Nanobody substitutions against the Fe-S cluster assembly protein IscX

Target, IscX from Anaerolineae (possibly a single domain of it): MSHQPDCEPLTWEGTHALALALHEAHPQVNLDEVSLEQLRQWVLALPCFVDDPALAHEGLLMAVLREWLEIVLEEAVSR

Starting nanobody, numbered sequentially along the chain like the target: QVQLQESGGGLVQAGGSLRLSCAASGTISRIGVAGWYRQAPGKERELVAGILSTGVTLYADSVKSRFTISRDNAKNTVYLQMNSLKPEDTAVYYCAADLEDDPGEFYWGQGTQVTVSS

Folding the sequences together gives this model.
Amino acid sequence: MSHQPDCEPLTWEGTHALALALHEAHPQVNLDEVSLEQLRQWVLALPCFVDDPALAHEGLLMAVLREWLEIVLEEAVSR
Amino acid sequence: QVQLQESGGGLVQAGGSLRLSCAASGTISRIGVAGWYRQAPGKERELVAGILSTGVTLYADSVKSRFTISRDNAKNTVYLQMNSLKPEDTAVYYCAADLEDDPGEFYWGQGTQVTVSS
């Protein structure tokens, strides 16, 4: 039985929450340079990620990347 | 000095089409992340569409299926094809983009007016 996480658990279905966590972990990323494989590796490295790595399919990764793009573009408006 | 310039706006009847262009100048760096935004009188500026050079795109629900964002890296230009235009699409349209050599530093164009009459 694993210990409780120090933070909200992250799963593949929570694409917006994943994108927020990725943005906080990689605030200076150039999204044009992020491959889906790099994205997968970064999701798996998130401290609060608790889902099965084998469940990641291209559609989920694209949805996460799209959510991340939205965050970056909305921040451009707020500055 | 880096500049973004929008063009292609104008007056069009409902149901019509327009193509907006946003060209980057004053740099040899390629456009990185880019987006189109719009602001109607009395409203906040809102994201309309976004694009990565890899072809990943995103659209606001209000324009999905009617608008298409695209880019031509050789011309360092981003486009917004707007079809089936409605009076509620009337706004000043702005492009914003960062450059590949300085991610996160966004430049803004001065805007182009789109007016859709009923």

All structures and binding effects described here come from computation rather than measurement.

Trial 1. With T57→A in the binder's CDR2, the predicted verdict for binding is essentially no change. T57 hydrogen-bonds to the target's R66 through its backbone, and alanine keeps that bond, so the threonine side chain appears dispensable. The starting design remains the running best.

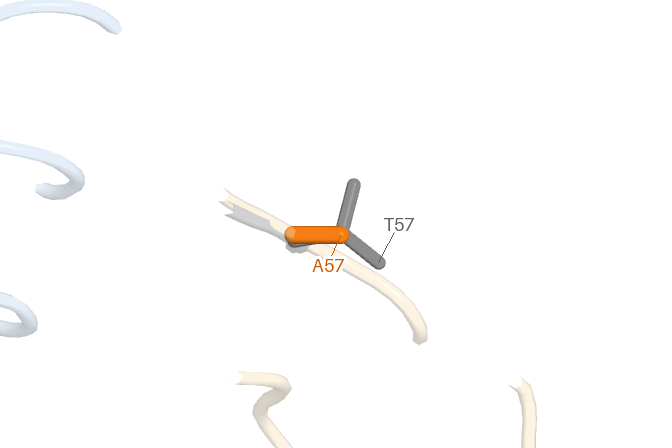
T57→A, with the old side chain in gray, the new one in orange and no target residue (blue in other close-ups) near enough to draw. Throughout, dashed lines are the polar contacts of just the one model drawn; only those that persist from model to model count as bonds in the text.

Trial 2. Against the running best, E100→R, P103→V and F106→V in CDR3 are predicted to leave binding about the same. E100 sits near the target's like-charged D32, whereas R100 only grazes the target's E33. V103 gives up the proline's contact with target N30, and V106 just brushes target A76, where phenylalanine covers V72, L73 and A76. Relief of repulsion may offset lost packing, but the effects cannot be separated. None is kept.

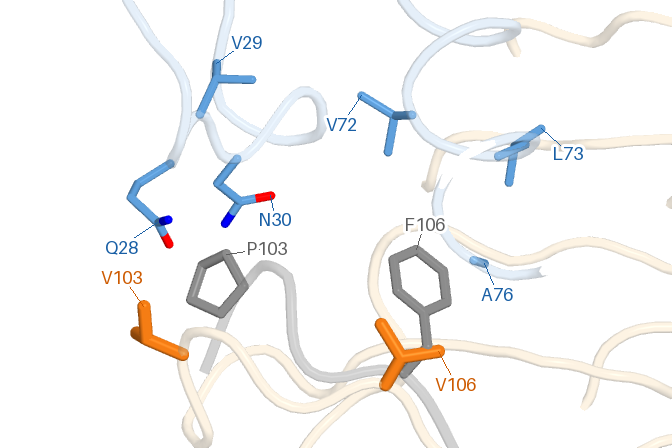
F106→V and P103→V with target Q28, V29, N30, V72, L73 and A76.

Trial 3. The variant with A34→Y and G35→N in CDR1 and L58→I in CDR2 is predicted to associate far less readily than the running best. Beforehand, A34 and G35 lie at the edge of contact with target L73, and L58 rests against target L69 and E70. The variant cannot be placed reliably on the target. Crowding near L73 is plausible, though no single substitution can be blamed, and all are dropped.

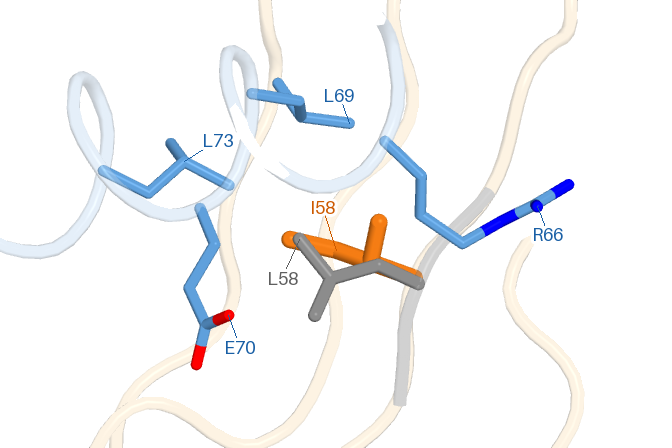
L58→I laid onto the earlier design's pose, with target R66, L69, E70 and L73.

Trial 4. If G32→A is introduced in CDR1, the computed verdict is little or no change. The added methyl turns a glancing contact with target D32 into packing, while the binder's E100 comes near another like charge, target E33. These small effects may cancel, and G32 stays.

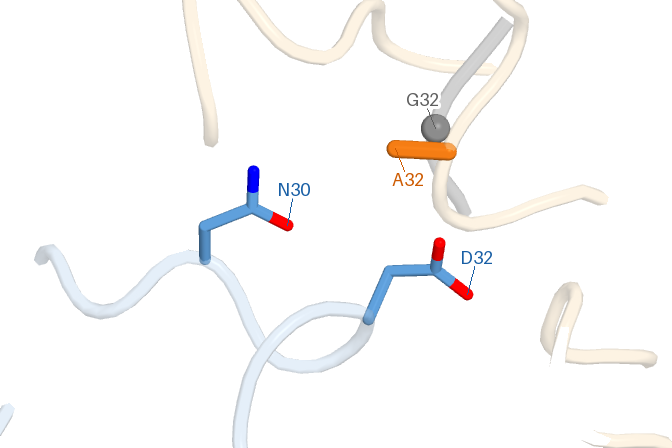
G32→A beside target N30 and D32.

Trial 5. Against the running best, V33→I in CDR1 is predicted to give a better binder. V33 lies against target L73 and makes a backbone hydrogen bond to target D32. Isoleucine keeps the L73 contact without that bond, and the binder's E100 no longer sits close to D32. A slightly larger hydrophobic side chain may fit this leucine-rich surface better, and reduced repulsion may help. The I33 variant becomes the running best.

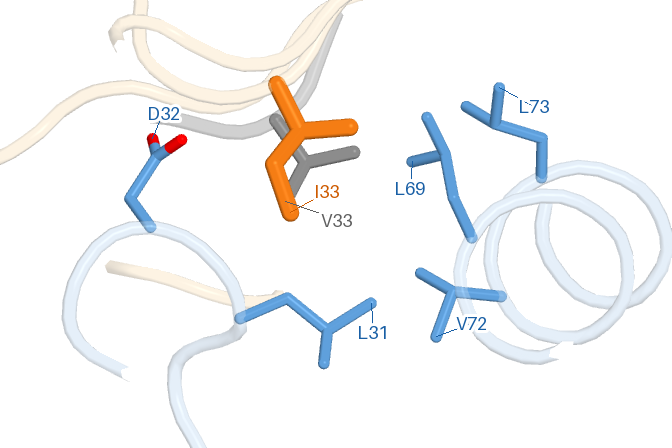
V33→I among target L31, D32, L69, V72 and L73.

Trial 6. The I33→P variant is expected to associate about as readily as the running best. Proline leans on target D32 instead of L73. The binder's V56 and L58 pick up contact with target R66, while its L47 loses target E70 and its P103 loses target N30. Contacts seem to be redistributed with no net benefit, so I33 is retained.

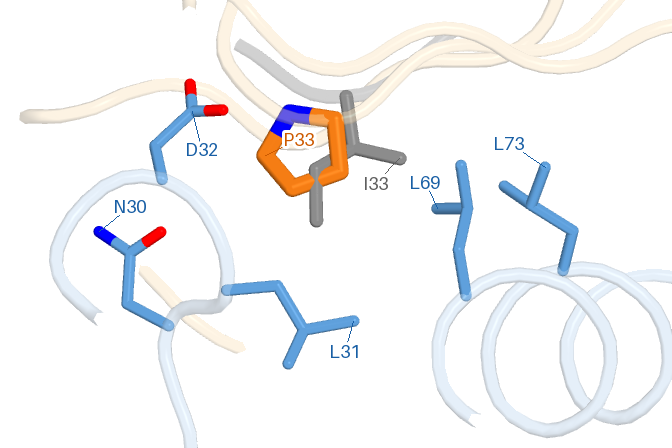
I33→P with target N30, L31, D32, L69 and L73.

Trial 7. If G32→A, G50→V and P103→A are introduced, one in each CDR, the predicted verdict is severe impairment. In the running best, G32 skims target D32, G50 skims L69 and L73, and P103 meets N30. The variant yields no trustworthy bound model. Since G32→A alone is neutral in trial 4 and P103 is replaced without net cost in trial 2, suspicion falls on a branched side chain at position 50, without proof. The set is discarded.

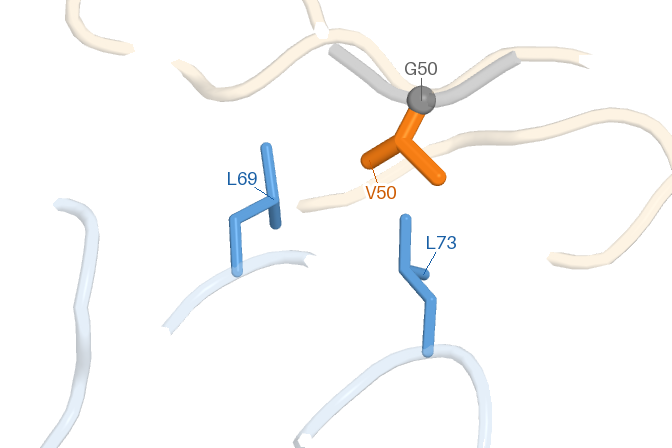
G50→V laid onto the earlier design's pose, facing target L69 and L73.

Trial 8. Against the running best, A34→L, G35→N and L58→H are predicted to make a far poorer binder. The small A34 and G35 beside target L73 are again enlarged, and a more polar ring replaces the leucine lying on target L69 and E70. No dependable binding position emerges. G35→N is shared with trial 3, but so are the other two positions, so the cause stays open. Nothing is carried forward.

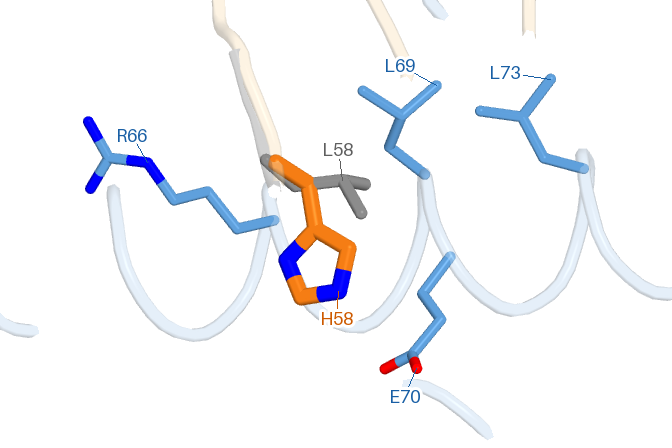
L58→H laid onto the earlier design's pose, with target R66, L69, E70 and L73.

Trial 9. The L52→G variant, altered in CDR2, is predicted to associate much less readily than the running best. L52 nests against the target's L31, L65 and L69, whereas glycine makes only faint contact with D32 and L69. The binder's I33, S53 and V56 gain contacts with target L69, D32 and L65 respectively, and its L47 loses target E70. The neighbors apparently cannot replace a leucine buried among leucines. This single substitution marks L52 as a likely hydrophobic anchor, and it stays.

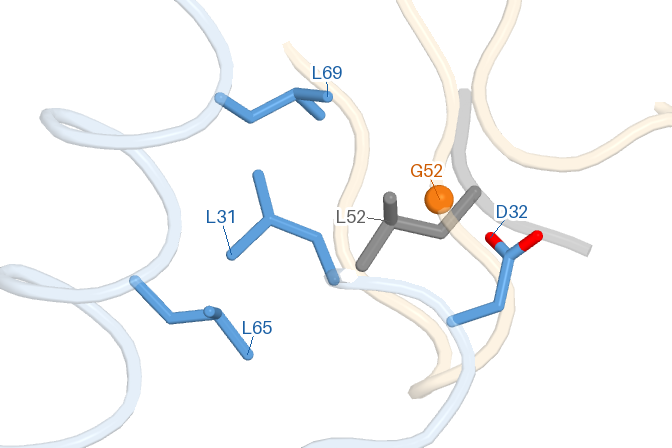
L52→G with target L31, D32, L65 and L69.

Trial 10. With G32→N and G35→Y in CDR1 and F106→I in CDR3, the computed verdict is a large impairment. The glycines lightly touch target D32 and L73 respectively, and F106 spreads over target V72, L73 and A76. The variant has no reliable docked structure. A smaller residue at 106 is tolerated in trial 2, which points tentatively toward the added bulk in CDR1. All three are dropped.

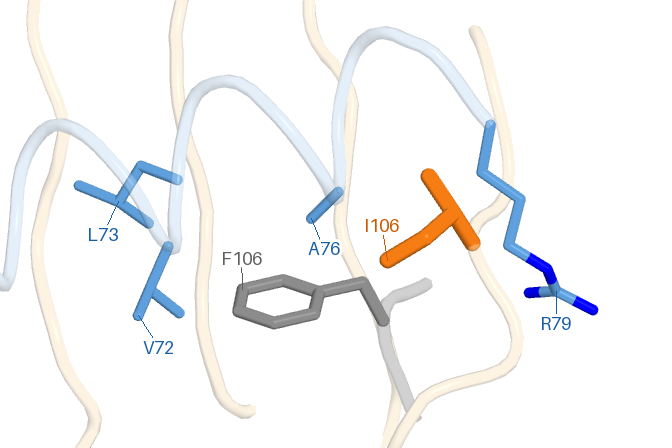
F106→I with target V72, L73, A76 and R79.

Trial 11. Against the running best, G35→Q in CDR1 with I51→V and V56→I in CDR2 is predicted to leave a much weaker binder. Q35 still only grazes target L73, V51 loses a faint contact with L69, and I56 keeps the valine's contact with M62. The binder as a whole shifts, however. Its I33 moves from target L73 to L31, D32 and L69, and its framework Y37 loses both a hydrogen bond to the L73 backbone and contact with V77. Glutamine may be prying this side away from the target helix, although it is not tested alone. The running best stands.

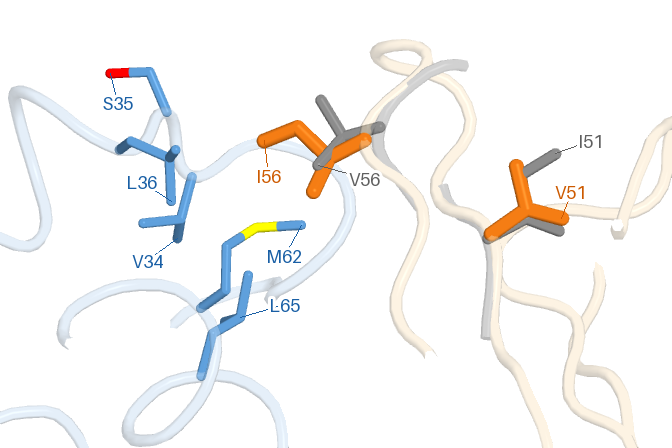
V56→I and I51→V, with the old binder laid onto the new pose, near target V34, S35, L36, M62 and L65.

Trial 12. The T57→A variant, now made on the I33 background, is predicted to associate more readily than the running best. The backbone hydrogen bond to target R66 is present before and after, so the contacts do not explain the gain. The same substitution is neutral in trial 1, and its benefit may depend on context. A57 joins I33 in the running best.

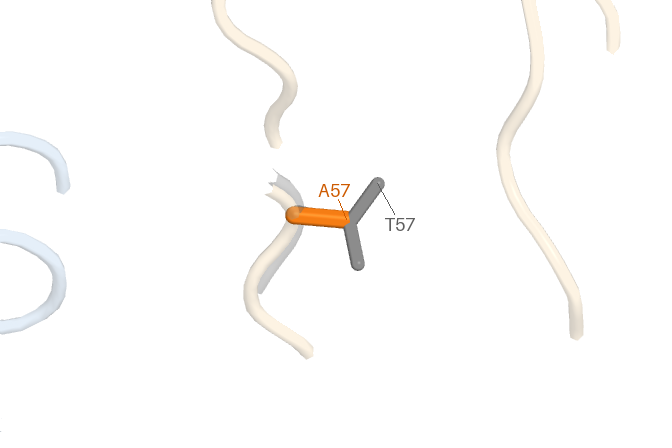
T57→A, with no target residue close enough to draw.

Trial 13. If S53→R in CDR2 and D98→T and G104→Q in CDR3 are introduced, the predicted verdict is improvement. R53 keeps the backbone hydrogen bond to target D32 and trades the serine's side-chain bond for packing against that residue. Q104 lies against target Q28 and hydrogen-bonds to its backbone, where glycine only brushes target R79. Position 98 has no steady target contact either way. The binder's I33 also gains target L31 and a backbone bond to D32. A more positive binder plausibly suits this acidic target, and glutamine reaches a loop that glycine does not, but the credit belongs to the set. All three are carried forward.

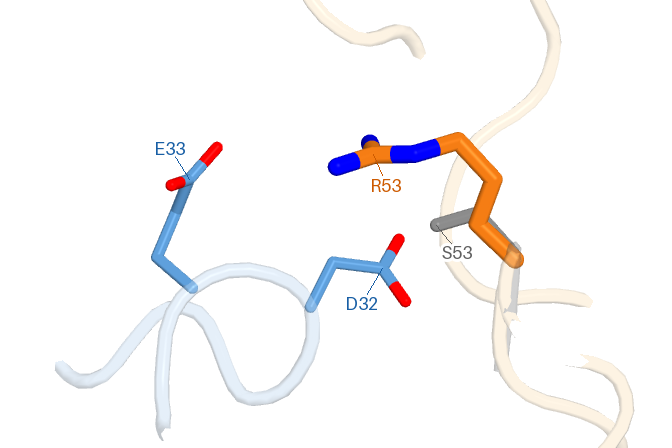
S53→R beside target D32 and E33.

Trial 14. Against the running best, G50→Y in CDR2 is predicted to give a far poorer binder. G50 sits just within reach of target L69 and L73, and with tyrosine no credible complex is found. The helix probably passes too close to leave room for a ring, which fits the suspicion about valine in trial 7. G50 stays.

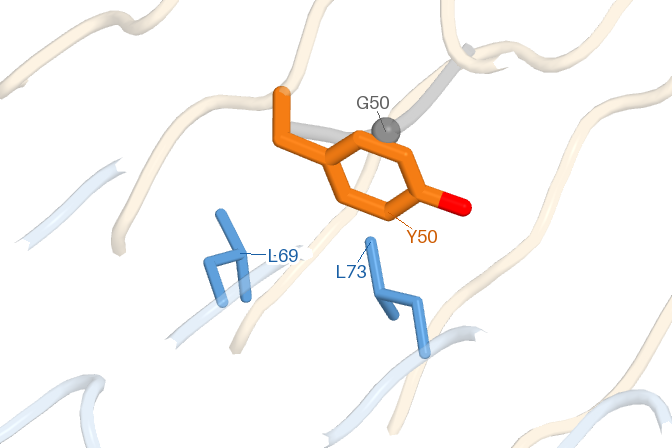
G50→Y facing target L69 and L73.

Trial 15. The L58→Y variant is expected to associate about as readily as the running best. Tyrosine preserves the packing against target L69 and E70 and adds a hydrogen bond to E70. The binder's V56 gains target L65, but its A57 loses the backbone bond to target R66. This looks like an even exchange, and L58 is kept.

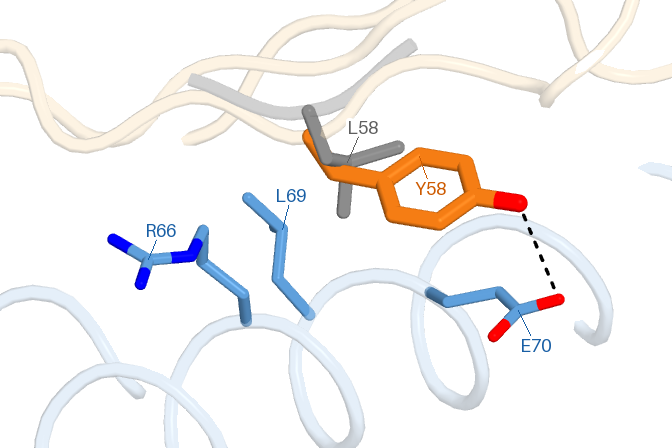
L58→Y with target R66, L69 and E70.

Trial 16. If I51→L is introduced in CDR2, the computed verdict is no appreciable change. Both isomers are marginal to target L69, so this position seems to contribute little directly. The binder's I33 loses contact with target L31 and L73 at no evident cost. I51 remains.

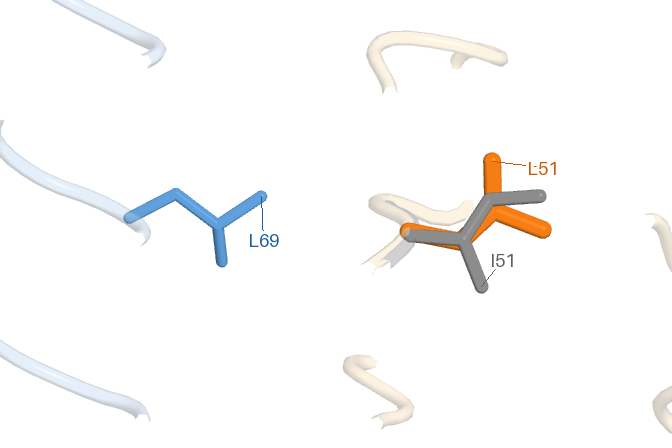
I51→L near target L69.

Trial 17. Against the running best, G50→A is predicted to leave a poorer binder. The methyl group does settle against target L73, but the binder's I33 loses target L31 and L73, and its framework L47 loses target E74. Similar I33 losses are harmless in trial 16, so they are not a full explanation. Even a methyl may hold the helix slightly away, a milder form of the crowding inferred for tyrosine. Glycine is retained.

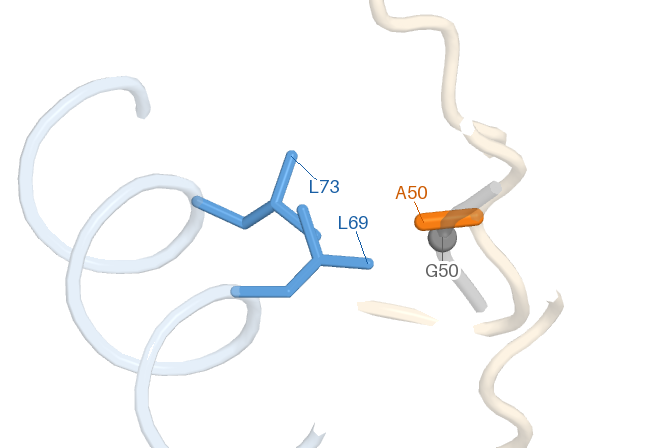
G50→A facing target L69 and L73.

Trial 18. The variant with L52→F and L58→F in CDR2 and E105→D in CDR3 is predicted to associate far less readily than the running best. F52 meets the same target L31, L65 and L69 as leucine, F58 adds L73 to L69 and E70, and position 105 still lacks a steady contact. The binder's I33, R45 and Q104 gain contacts with target L69, V77 and the V29 backbone respectively, while its A57 loses the bond to R66. These changes do not explain so large a drop. Since tyrosine is tolerated at 58, a poor fit of the ring at 52 is one possibility. None is kept.

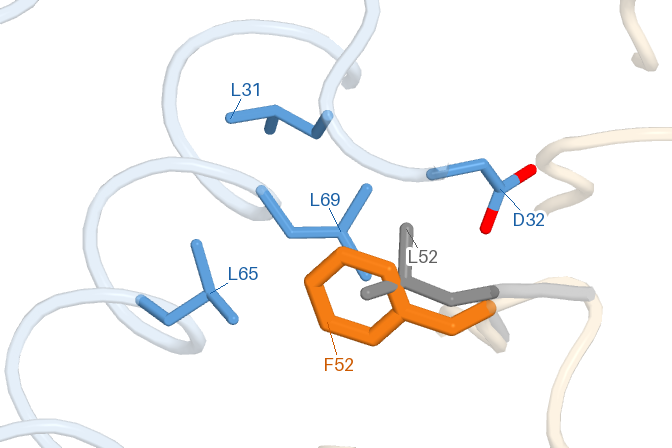
L52→F among target L31, D32, L65 and L69.

Trial 19. With V56→I in CDR2, the predicted verdict is essentially no change. Both residues lie against target M62 and R66, so the extra carbon finds no new partner. This also makes V56→I an unlikely sole cause of the drop in trial 11. V56 stays.

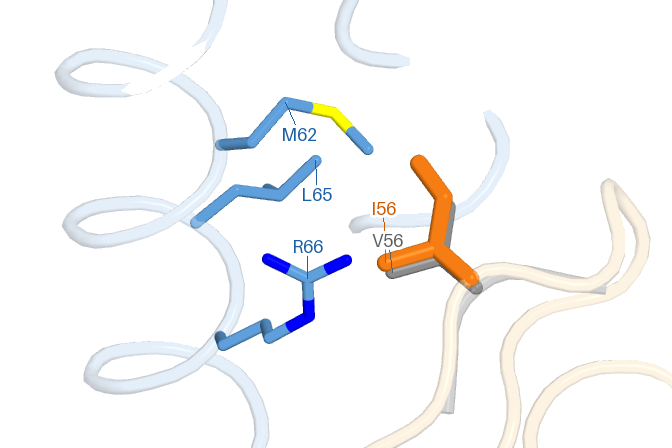
V56→I with target M62, L65 and R66.

The best design overall is the one from trial 13, carrying V33→I, S53→R, T57→A, D98→T and G104→Q. It is predicted to bind far better than the starting nanobody, and its interface is modelled with confidence.

Final sequence: QVQLQESGGGLVQAGGSLRLSCAASGTISRIGIAGWYRQAPGKERELVAGILRTGVALYADSVKSRFTISRDNAKNTVYLQMNSLKPEDTAVYYCAATLEDDPQEFYWGQGTQVTVSS

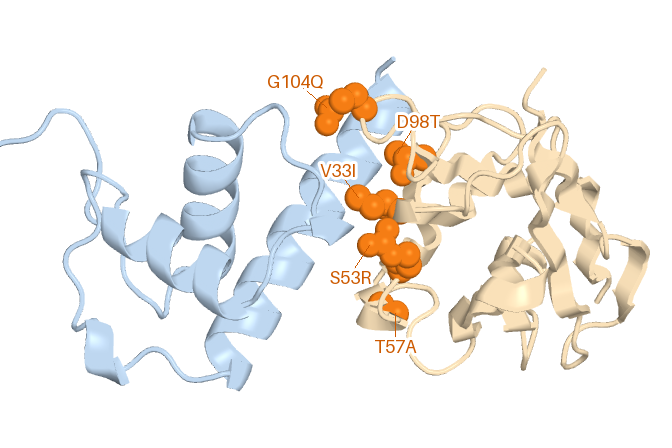
The final complex, with the target in pale blue, the binder in pale orange and side chains that differ from the start as orange spheres.

For this target, the predictions favor hydrophobic cover of the helical face from M62 to V77, together with nearby L31. Binder position 52 has the clearest support, with leucine set against target L31, L65 and L69. Isoleucine is preferred to valine at 33, and proline does about as well there. The binder's framework Y37, L47 and W108, which are not varied, join F106 along the target's L73 end. Valine or isoleucine serves at 56, and leucine or tyrosine at 58.

Around this core, the predictions favor backbone hydrogen bonds from binder positions 33 and 53 to target D32 and from 57 to target R66, with alanine sufficient at 57. R53 beside the acidic D32, Q104 at the target's Q28 loop and the neutral T98 are supported only as a group.

The predictions disfavor removing the L52 side chain or adding one at G50. They also argue for keeping G35 and A34 small, although those positions are changed only in combinations. Extra contacts alone are a poor guide, because this target seems to need small binder residues where its helix passes closest as much as it needs hydrophobic ones around them.